Mutating a minibinder against a cupin domain protein

The target is a cupin type-2 domain-containing protein from Actinomycetes.

Target sequence: MTDDDEASGRTAEGSFVLRETDLPADGWDDARGRLRWRTLFSAGSTPTRSMVTGVAELPEGGFLALHRHDQAETYYVLSGRGVVVLEGTEHEVGPGSTVFVPGRAEHGARNTGDEPLRVHYVLDADDFAEVEYEFS

Starting binder sequence: EYDFSKLSNAKLRRSLRHNQVLLKNLLARGDERSVRYLSRFAERKIRRIIAVLRENARTGTDGPGADQ

Modelled complex:
């Protein structure tokens, strides 16, 4: 019964599948960082709430400068190797590394390998536009 | 529904571009259930964002975040 997809938001009952490449890439190449990312779930684009998710990619020599924001955040490293700085302490990361950043905690990252460092992130927010980055 | 009226014009234009790219990529992937569902939402969000930008232009404002 495919009529559910057209009847209303009921077929969307909150579930769907999309692909990373459906979303545009954004990025910085300045003092804030050298990286790209794709925000996947975010209330301004998808029918979702409570979480913003995405994939960040730091090329060789790439980084995300030390910063903080109100929202708690997780990282899951998909591939590559690097360092995540958490509240002044450096932590080496690689595939499978999982990071928790409490709200307002200062953090940053850099790629220390020779392949892209790819990280899935989740922010405790409805929409990415709500996240105000405060760079140190 | 997400409230686009709380965004600055700069954030609205960025969100518009984001939704337009999403819609284009979804439509290029074919006729799957999730594609149809998400495409309808993207189309509706595009119309809503354009409406807010038009209203801001009519009233001479840049939205709530323009002045900081």
């Amino acid at each position: 019964m495919t009529d559910d997809d057209e009847a209303s938001g009921r077929t969307a009952e909150g579930s769907f599948v999309l692909r990373e490449t459906d979303l545009p890439a954004d990025g910085w190449d300045d003092a804030r960082g050298r990286l790209r990312w794709r925000t996947l779930f975010s209330a301004g684009s998808t029918p979702t709430r409570s979480m913003v998710t995405g994939v960040a990619e730091l090329p060789e020599g790439g980084f995300l400068a030390l910063h903080r924001h109100d929202q708690a955040e997780t990282y899951y490293v998909l591939s590559g190797r690097g360092v995540v700085v958490l509240e002044g302490t450096e932590h080496e990361v690689g595939p499978g590394s999982t990071v928790f950043v409490p709200g307002r905690a200062e953090h940053g990252a850099r790629n220390t390998g020779d392949e892209p460092l790819r990280v899935h992130y989740v922010l405790d927010a409805d929409d990415f536009a709500e996240v105000e980055y405060e760079f140190s | 529904e997400y409230d686009f009226s709380k965004l600055s014009n700069a954030k609205l234009r960025r969100s518009l571009r984001h939704n337009q790219v999403l819609l284009k990529n979804l439509l290029a992937r074919g006729d799957e259930r999730s594609v149809r569902y998400l495409s309808r939402f993207a189309e509706r969000k595009i119309r809503r964002i354009i409406a807010v930008l038009r209203e801001n232009a009519r009233t001479g404002t840049d939205g709530p975040g323009a002045d900081q």

All structures and binding outcomes here are computed predictions, not measurements.

Problem: Binder R40, in helix 2, makes no steady contact with the target. Would you classify R40->E as affinity-enhancing, affinity-reducing or neutral?

Solution: Neutral, by prediction. E40 also stays off the target, which probably explains why reversing the charge matters so little. The starting design remains the running best.

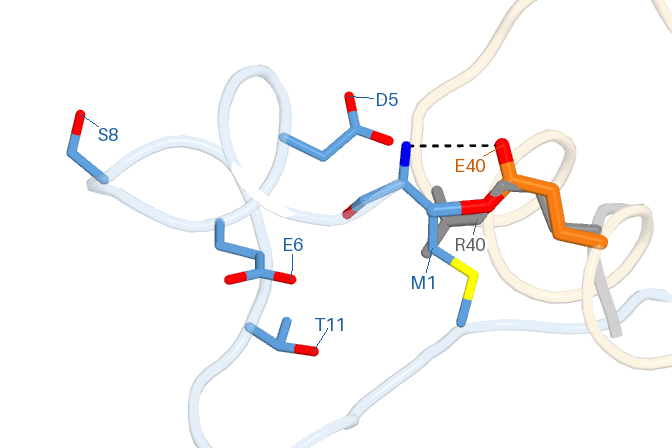
R40->E, with the old side chain gray, the new one orange, and target M1, D5, E6, S8 and T11 blue. Here and below, any dashes link polar atoms that lie close in one sampled model; the text counts only contacts that most of the models share.

Problem: Binder F4, in a loop, rests against target G44. Would you expect F4->M to destabilise the complex?

Solution: No, predicted stability stays about the same, and F4 is kept. M4 only grazes G44, suggesting that close packing here contributes little.

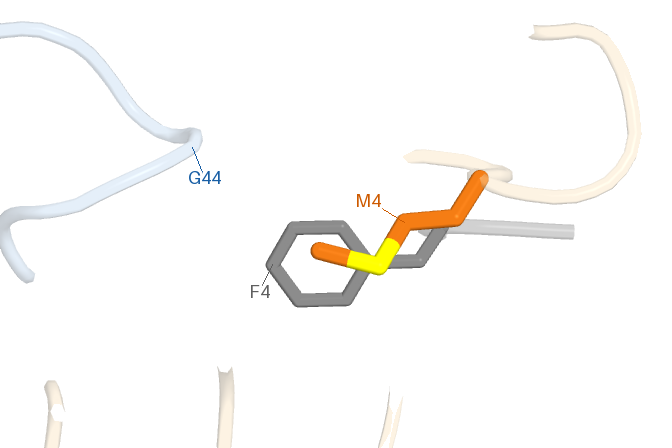
F4->M, shown with target G44.

Problem: Binder N19, in helix 1, hydrogen-bonds to the backbone of target G44. Would the N19->Q mutant lose grip?

Solution: Yes, its grip is predicted to loosen, so N19 stays. Q19 bonds to the backbones of target G44 and S45 and presses on S45, but binder S34 and K45 lose their packing against target V17 and G44, respectively. The longer amide may nudge helix 2 out of place.

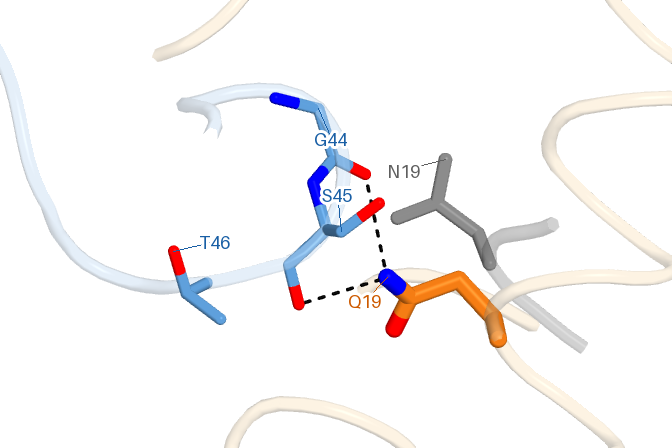
N19->Q, shown with target G44, S45 and T46.

Problem: In binder helix 1, R17 has no steady partner, N25 bonds to the backbones of target T21 and D22 and leans on D22, and L26 grazes D22. Is R17->K/N25->S/L26->Y affinity-enhancing, affinity-reducing or neutral?

Solution: It is predicted to be strongly affinity-reducing and is dropped. The mutant cannot be placed reliably on the target. Serine may be too short for the backbone bonds, or tyrosine too bulky, but no single mutation can be blamed.

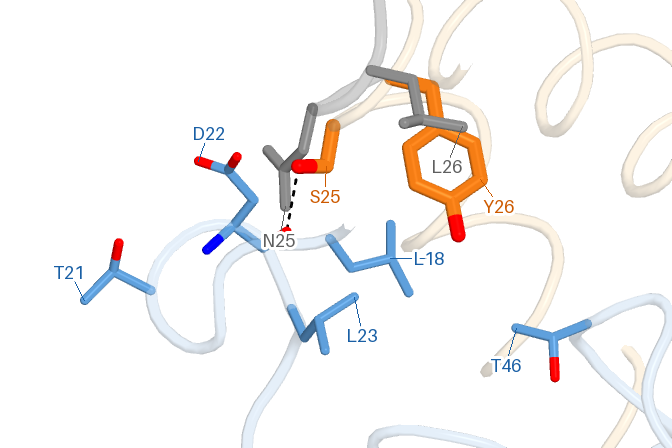
N25->S/L26->Y, shown with target L18, T21, D22, L23 and T46.

Problem: Binder R17 has no lasting target contact. Would you expect R17->Q alone to destabilise the complex?

Solution: No, modelled stability is about the same, and R17 stays. Q17 finds no partner either, so the positive charge seems dispensable here.

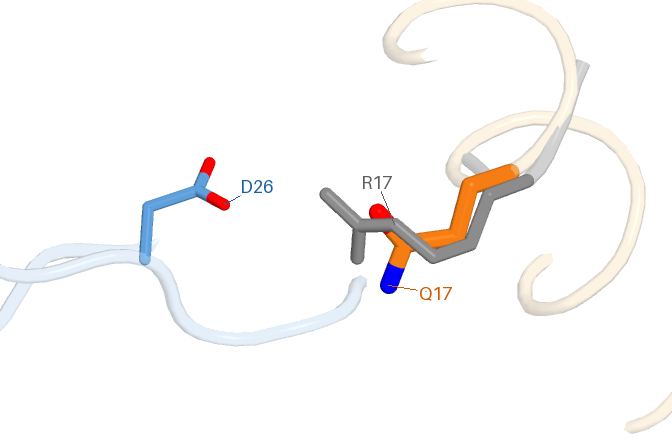
R17->Q, shown with target D26.

Problem: Binder K11, in helix 1, bonds to the backbone of target A129 and forms a salt bridge with target E132. Binder R17 is free, and N25 holds the target backbone at T21 and D22. Would K11->R/R17->F/N25->D lose grip?

Solution: Yes, its predicted grip loosens greatly, and it is discarded. No dependable bound structure emerges. Aspartate cannot donate hydrogen bonds as asparagine does and might be repelled by target D22, though the other mutations may contribute.

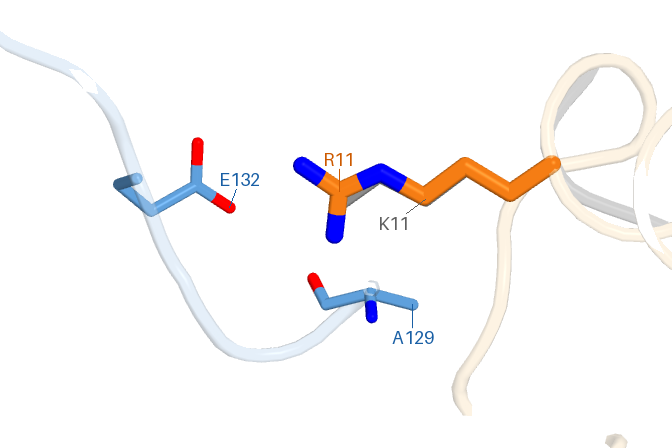
K11->R laid onto the earlier design's pose, with target A129 and E132.

Problem: Binder loop residue L7 grazes target A129, L22 in helix 1 lies against target D22 and L23, and R36 in helix 2 has no steady contact. Is L7->F/L22->F/R36->F affinity-enhancing, affinity-reducing or neutral?

Solution: Affinity-reducing, by prediction, so it is set aside. F7 meets target A129 and E130, F22 adds target S45 and T46 to the leucine's contacts, and F36 remains free. The extra contacts do not explain the decline.

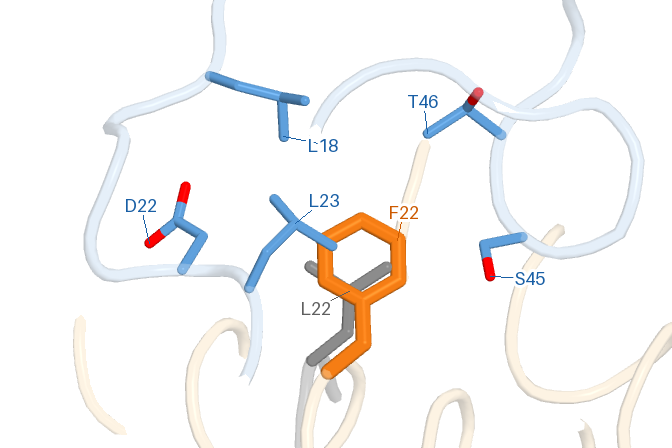
L22->F, shown with target L18, D22, L23, S45 and T46.

Problem: Binder E32, in the loop between the helices, brushes target R19. Would you expect E32->D to destabilise the complex?

Solution: No, computed stability hardly changes, and E32 stays. The shorter aspartate loses that glancing contact, which was probably worth little.

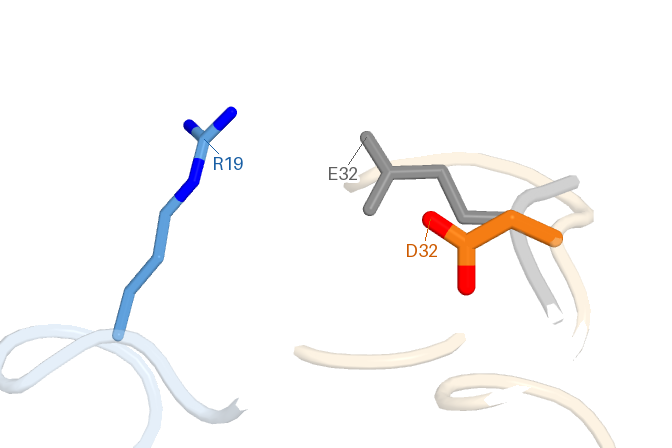
E32->D, shown with target R19.

Problem: Binder S34, in helix 2, nestles against target F16 and V17 and bonds to the V17 backbone. Would S34->L lose grip?

Solution: Yes, a looser grip is predicted, and S34 stays. The mutant's placement is uncertain. Leucine lacks a hydroxyl for hydrogen bonding and is probably too large for this close approach.

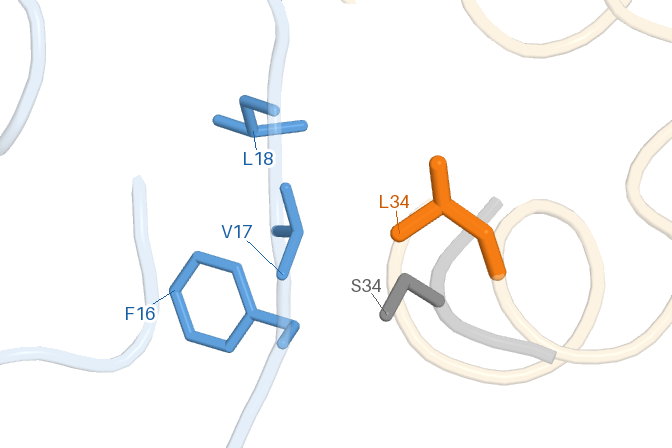
S34->L, shown with target F16, V17 and L18.

Problem: Binder K45, in helix 2, bonds to the backbone of target A43 and lies along target G44 and S45. Is K45->V affinity-enhancing, affinity-reducing or neutral?

Solution: It is predicted to be affinity-enhancing and becomes the running best. V45 only brushes G44. Binder Y2 gains contact with target E130 but loses its packing against G44 and its bond to target D127, while binder N25 loses its bond to target T21. These contacts do not explain the gain, although confining a long, charged lysine here may have been costly.

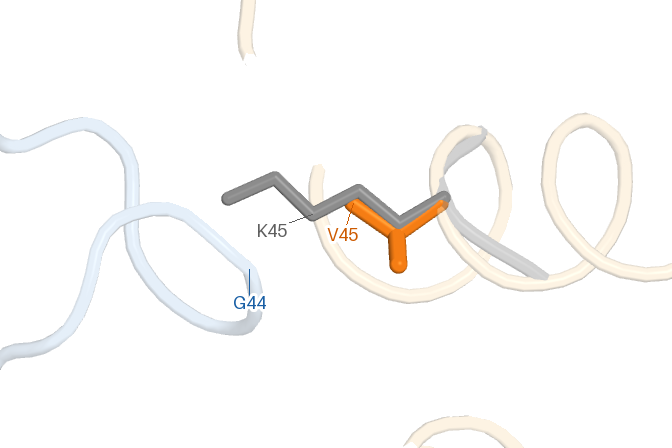
K45->V, with the old binder laid onto the new pose and target G44 shown.

Problem: Binder K6, in a loop, skims target E130. Would you expect K6->R to destabilise the complex?

Solution: No, predicted stability is much the same, and K6 stays. R6 keeps the charge but makes no steady contact, suggesting a peripheral position.

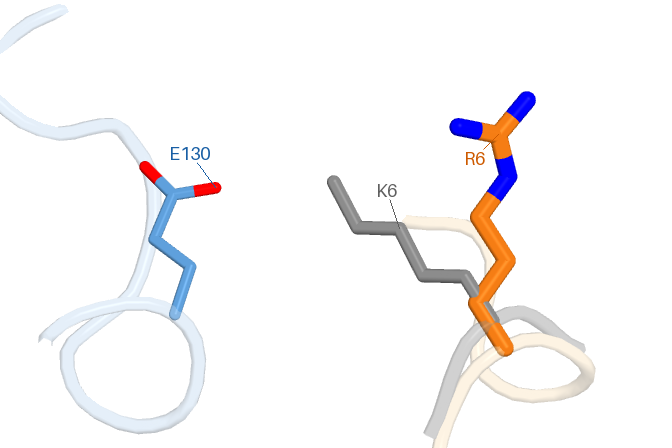
K6->R, shown with target E130.

Problem: Binder L22 touches target D22, L23 and S45. Binder N25 leans on D22 and bonds to its backbone, and F41 in helix 2 covers target S45, T46 and P47. Would L22->F/N25->R/F41->Y lose grip?

Solution: No, its predicted grip tightens, and all three mutations join the running best. F22 additionally reaches target T46. R25 still leans on D22 and bonds to the backbones of target T21 and L23, despite the like charge of target R38 nearby. Y41 keeps the ring contacts and bonds to the backbones of target A43 and T46. Binder N19 also gains a bond to target S45, and binder V45 settles against target G44.

Fuller packing and added backbone bonds plausibly help, but the credit cannot be divided, and L22->F also appears in an earlier mutant that fares worse.

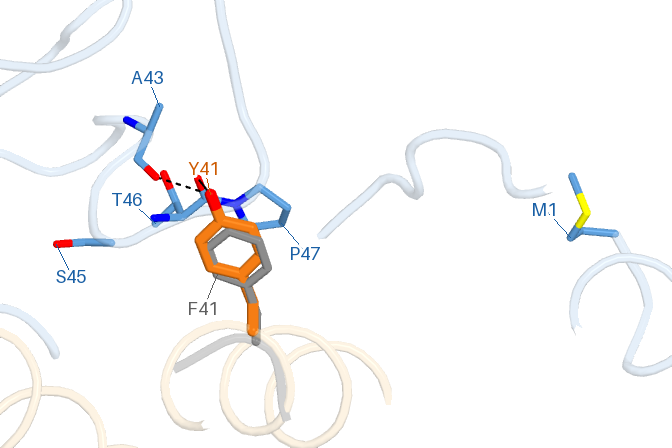
F41->Y, shown with target A43, S45, T46 and P47.

Problem: Binder V21, in helix 1, touches target P24, R25 bonds to the target backbone at T21 and L23, and L38 in helix 2 sits against target F16, L18 and P47. Is V21->F/R25->I/L38->S affinity-enhancing, affinity-reducing or neutral?

Solution: Strongly affinity-reducing, by prediction, and it is dropped. No trustworthy bound arrangement is found. Isoleucine's side chain cannot hydrogen-bond, serine would cover the hydrophobic patch poorly, and phenylalanine could crowd P24. Any of these may contribute.

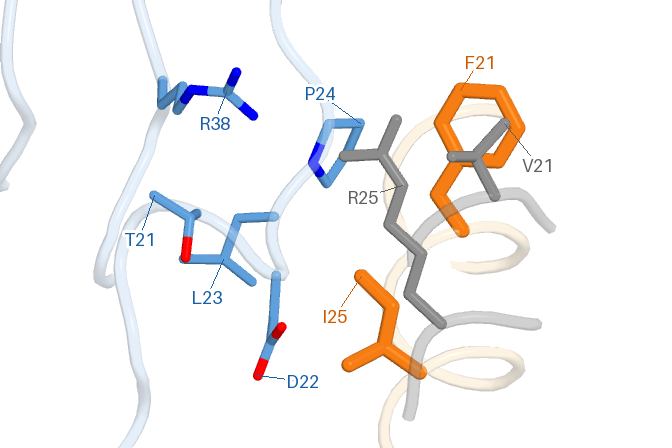
V21->F/R25->I, shown with target T21, D22, L23, P24 and R38.

Problem: In the running best, binder loop residue Y2 touches target A43 and D127 and hydrogen-bonds to D127. Would you expect Y2->F to destabilise the complex?

Solution: No, stability is expected to stay about level, and Y2 is kept. F2 contacts target A43, D127 and E130 without the bond, so the hydroxyl appears optional.

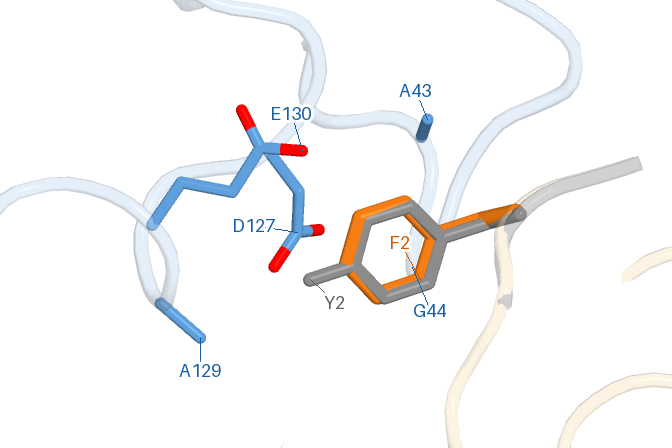
Y2->F, shown with target A43, G44, D127, A129 and E130.

Problem: Binder V45 now rests on target G44. Would V45->Q lose grip?

Solution: No, its grip is predicted to tighten, making it the running best. Q45 likewise rests on G44, and binder H18 loses a bond to target S45, so the contacts offer no clear reason. Glutamine, also uncharged, may simply suit a helix better than branched valine.

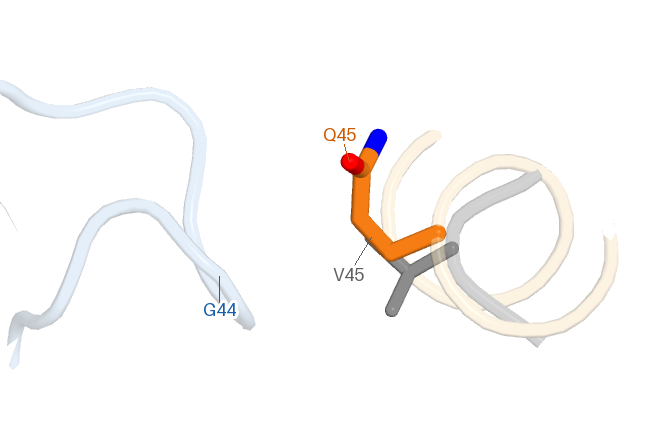
V45->Q, shown with target G44.

Problem: Binder K6 now has no steady target contact. In this background, is K6->R affinity-enhancing, affinity-reducing or neutral?

Solution: Neutral, by prediction, and K6 stays. R6 also finds no partner. A salt bridge appears between binder E32 and target R19, apparently with little net effect.

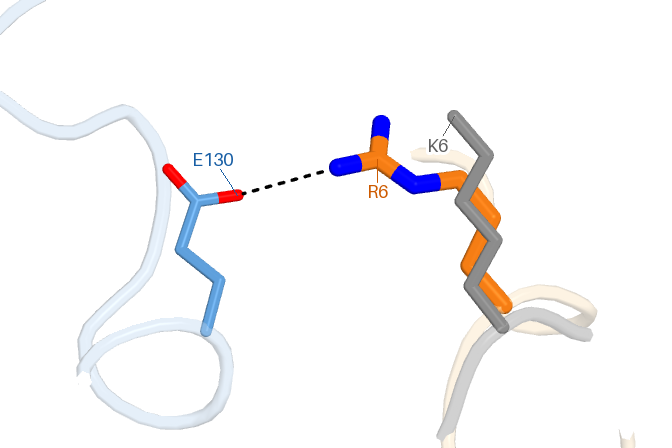
K6->R, shown with target E130.

The overall best design carries L22->F/N25->R/F41->Y/K45->Q. It is predicted to bind far better than the starting design, and its interface is modelled with confidence.

Final binder sequence: EYDFSKLSNAKLRRSLRHNQVFLKRLLARGDERSVRYLSRYAERQIRRIIAVLRENARTGTDGPGADQ

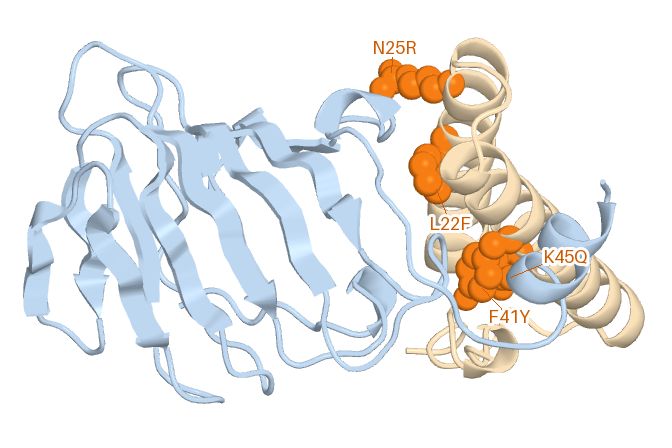
The final complex, with the target pale blue, the binder pale orange and the side chains that differ from the start as orange spheres.

Against this target, the predictions favor a binder that combines hydrophobic packing with hydrogen bonds to loop backbones. In binder helix 2, that means a small, polar S34 beside target V17, aromatic Y37 and aliphatic L38 over target F16 and P47, and Y41 bonding to target A43 and T46. At binder position 45, uncharged residues are favored, valine over lysine and then glutamine over valine.

In binder helix 1, they favor the short amide of N19 at target G44 and S45, and an aromatic F22 with a long hydrogen-bond donor, R25, along target T21 to L23. The benefit of F22, R25 and Y41 is seen only as a set. Binder H18 and V21 cover target P24, while positive K11 and R29 pair with target E132 and D22, though none of these is tested alone.

The predictions disfavor lengthening binder N19, putting bulk at S34, and the combinations that place serine, aspartate or isoleucine at position 25, one of which also strips the hydrophobic side chain from position 38. The single mutations tried at binder positions 2, 4, 6, 17, 32 and 40 make little predicted difference.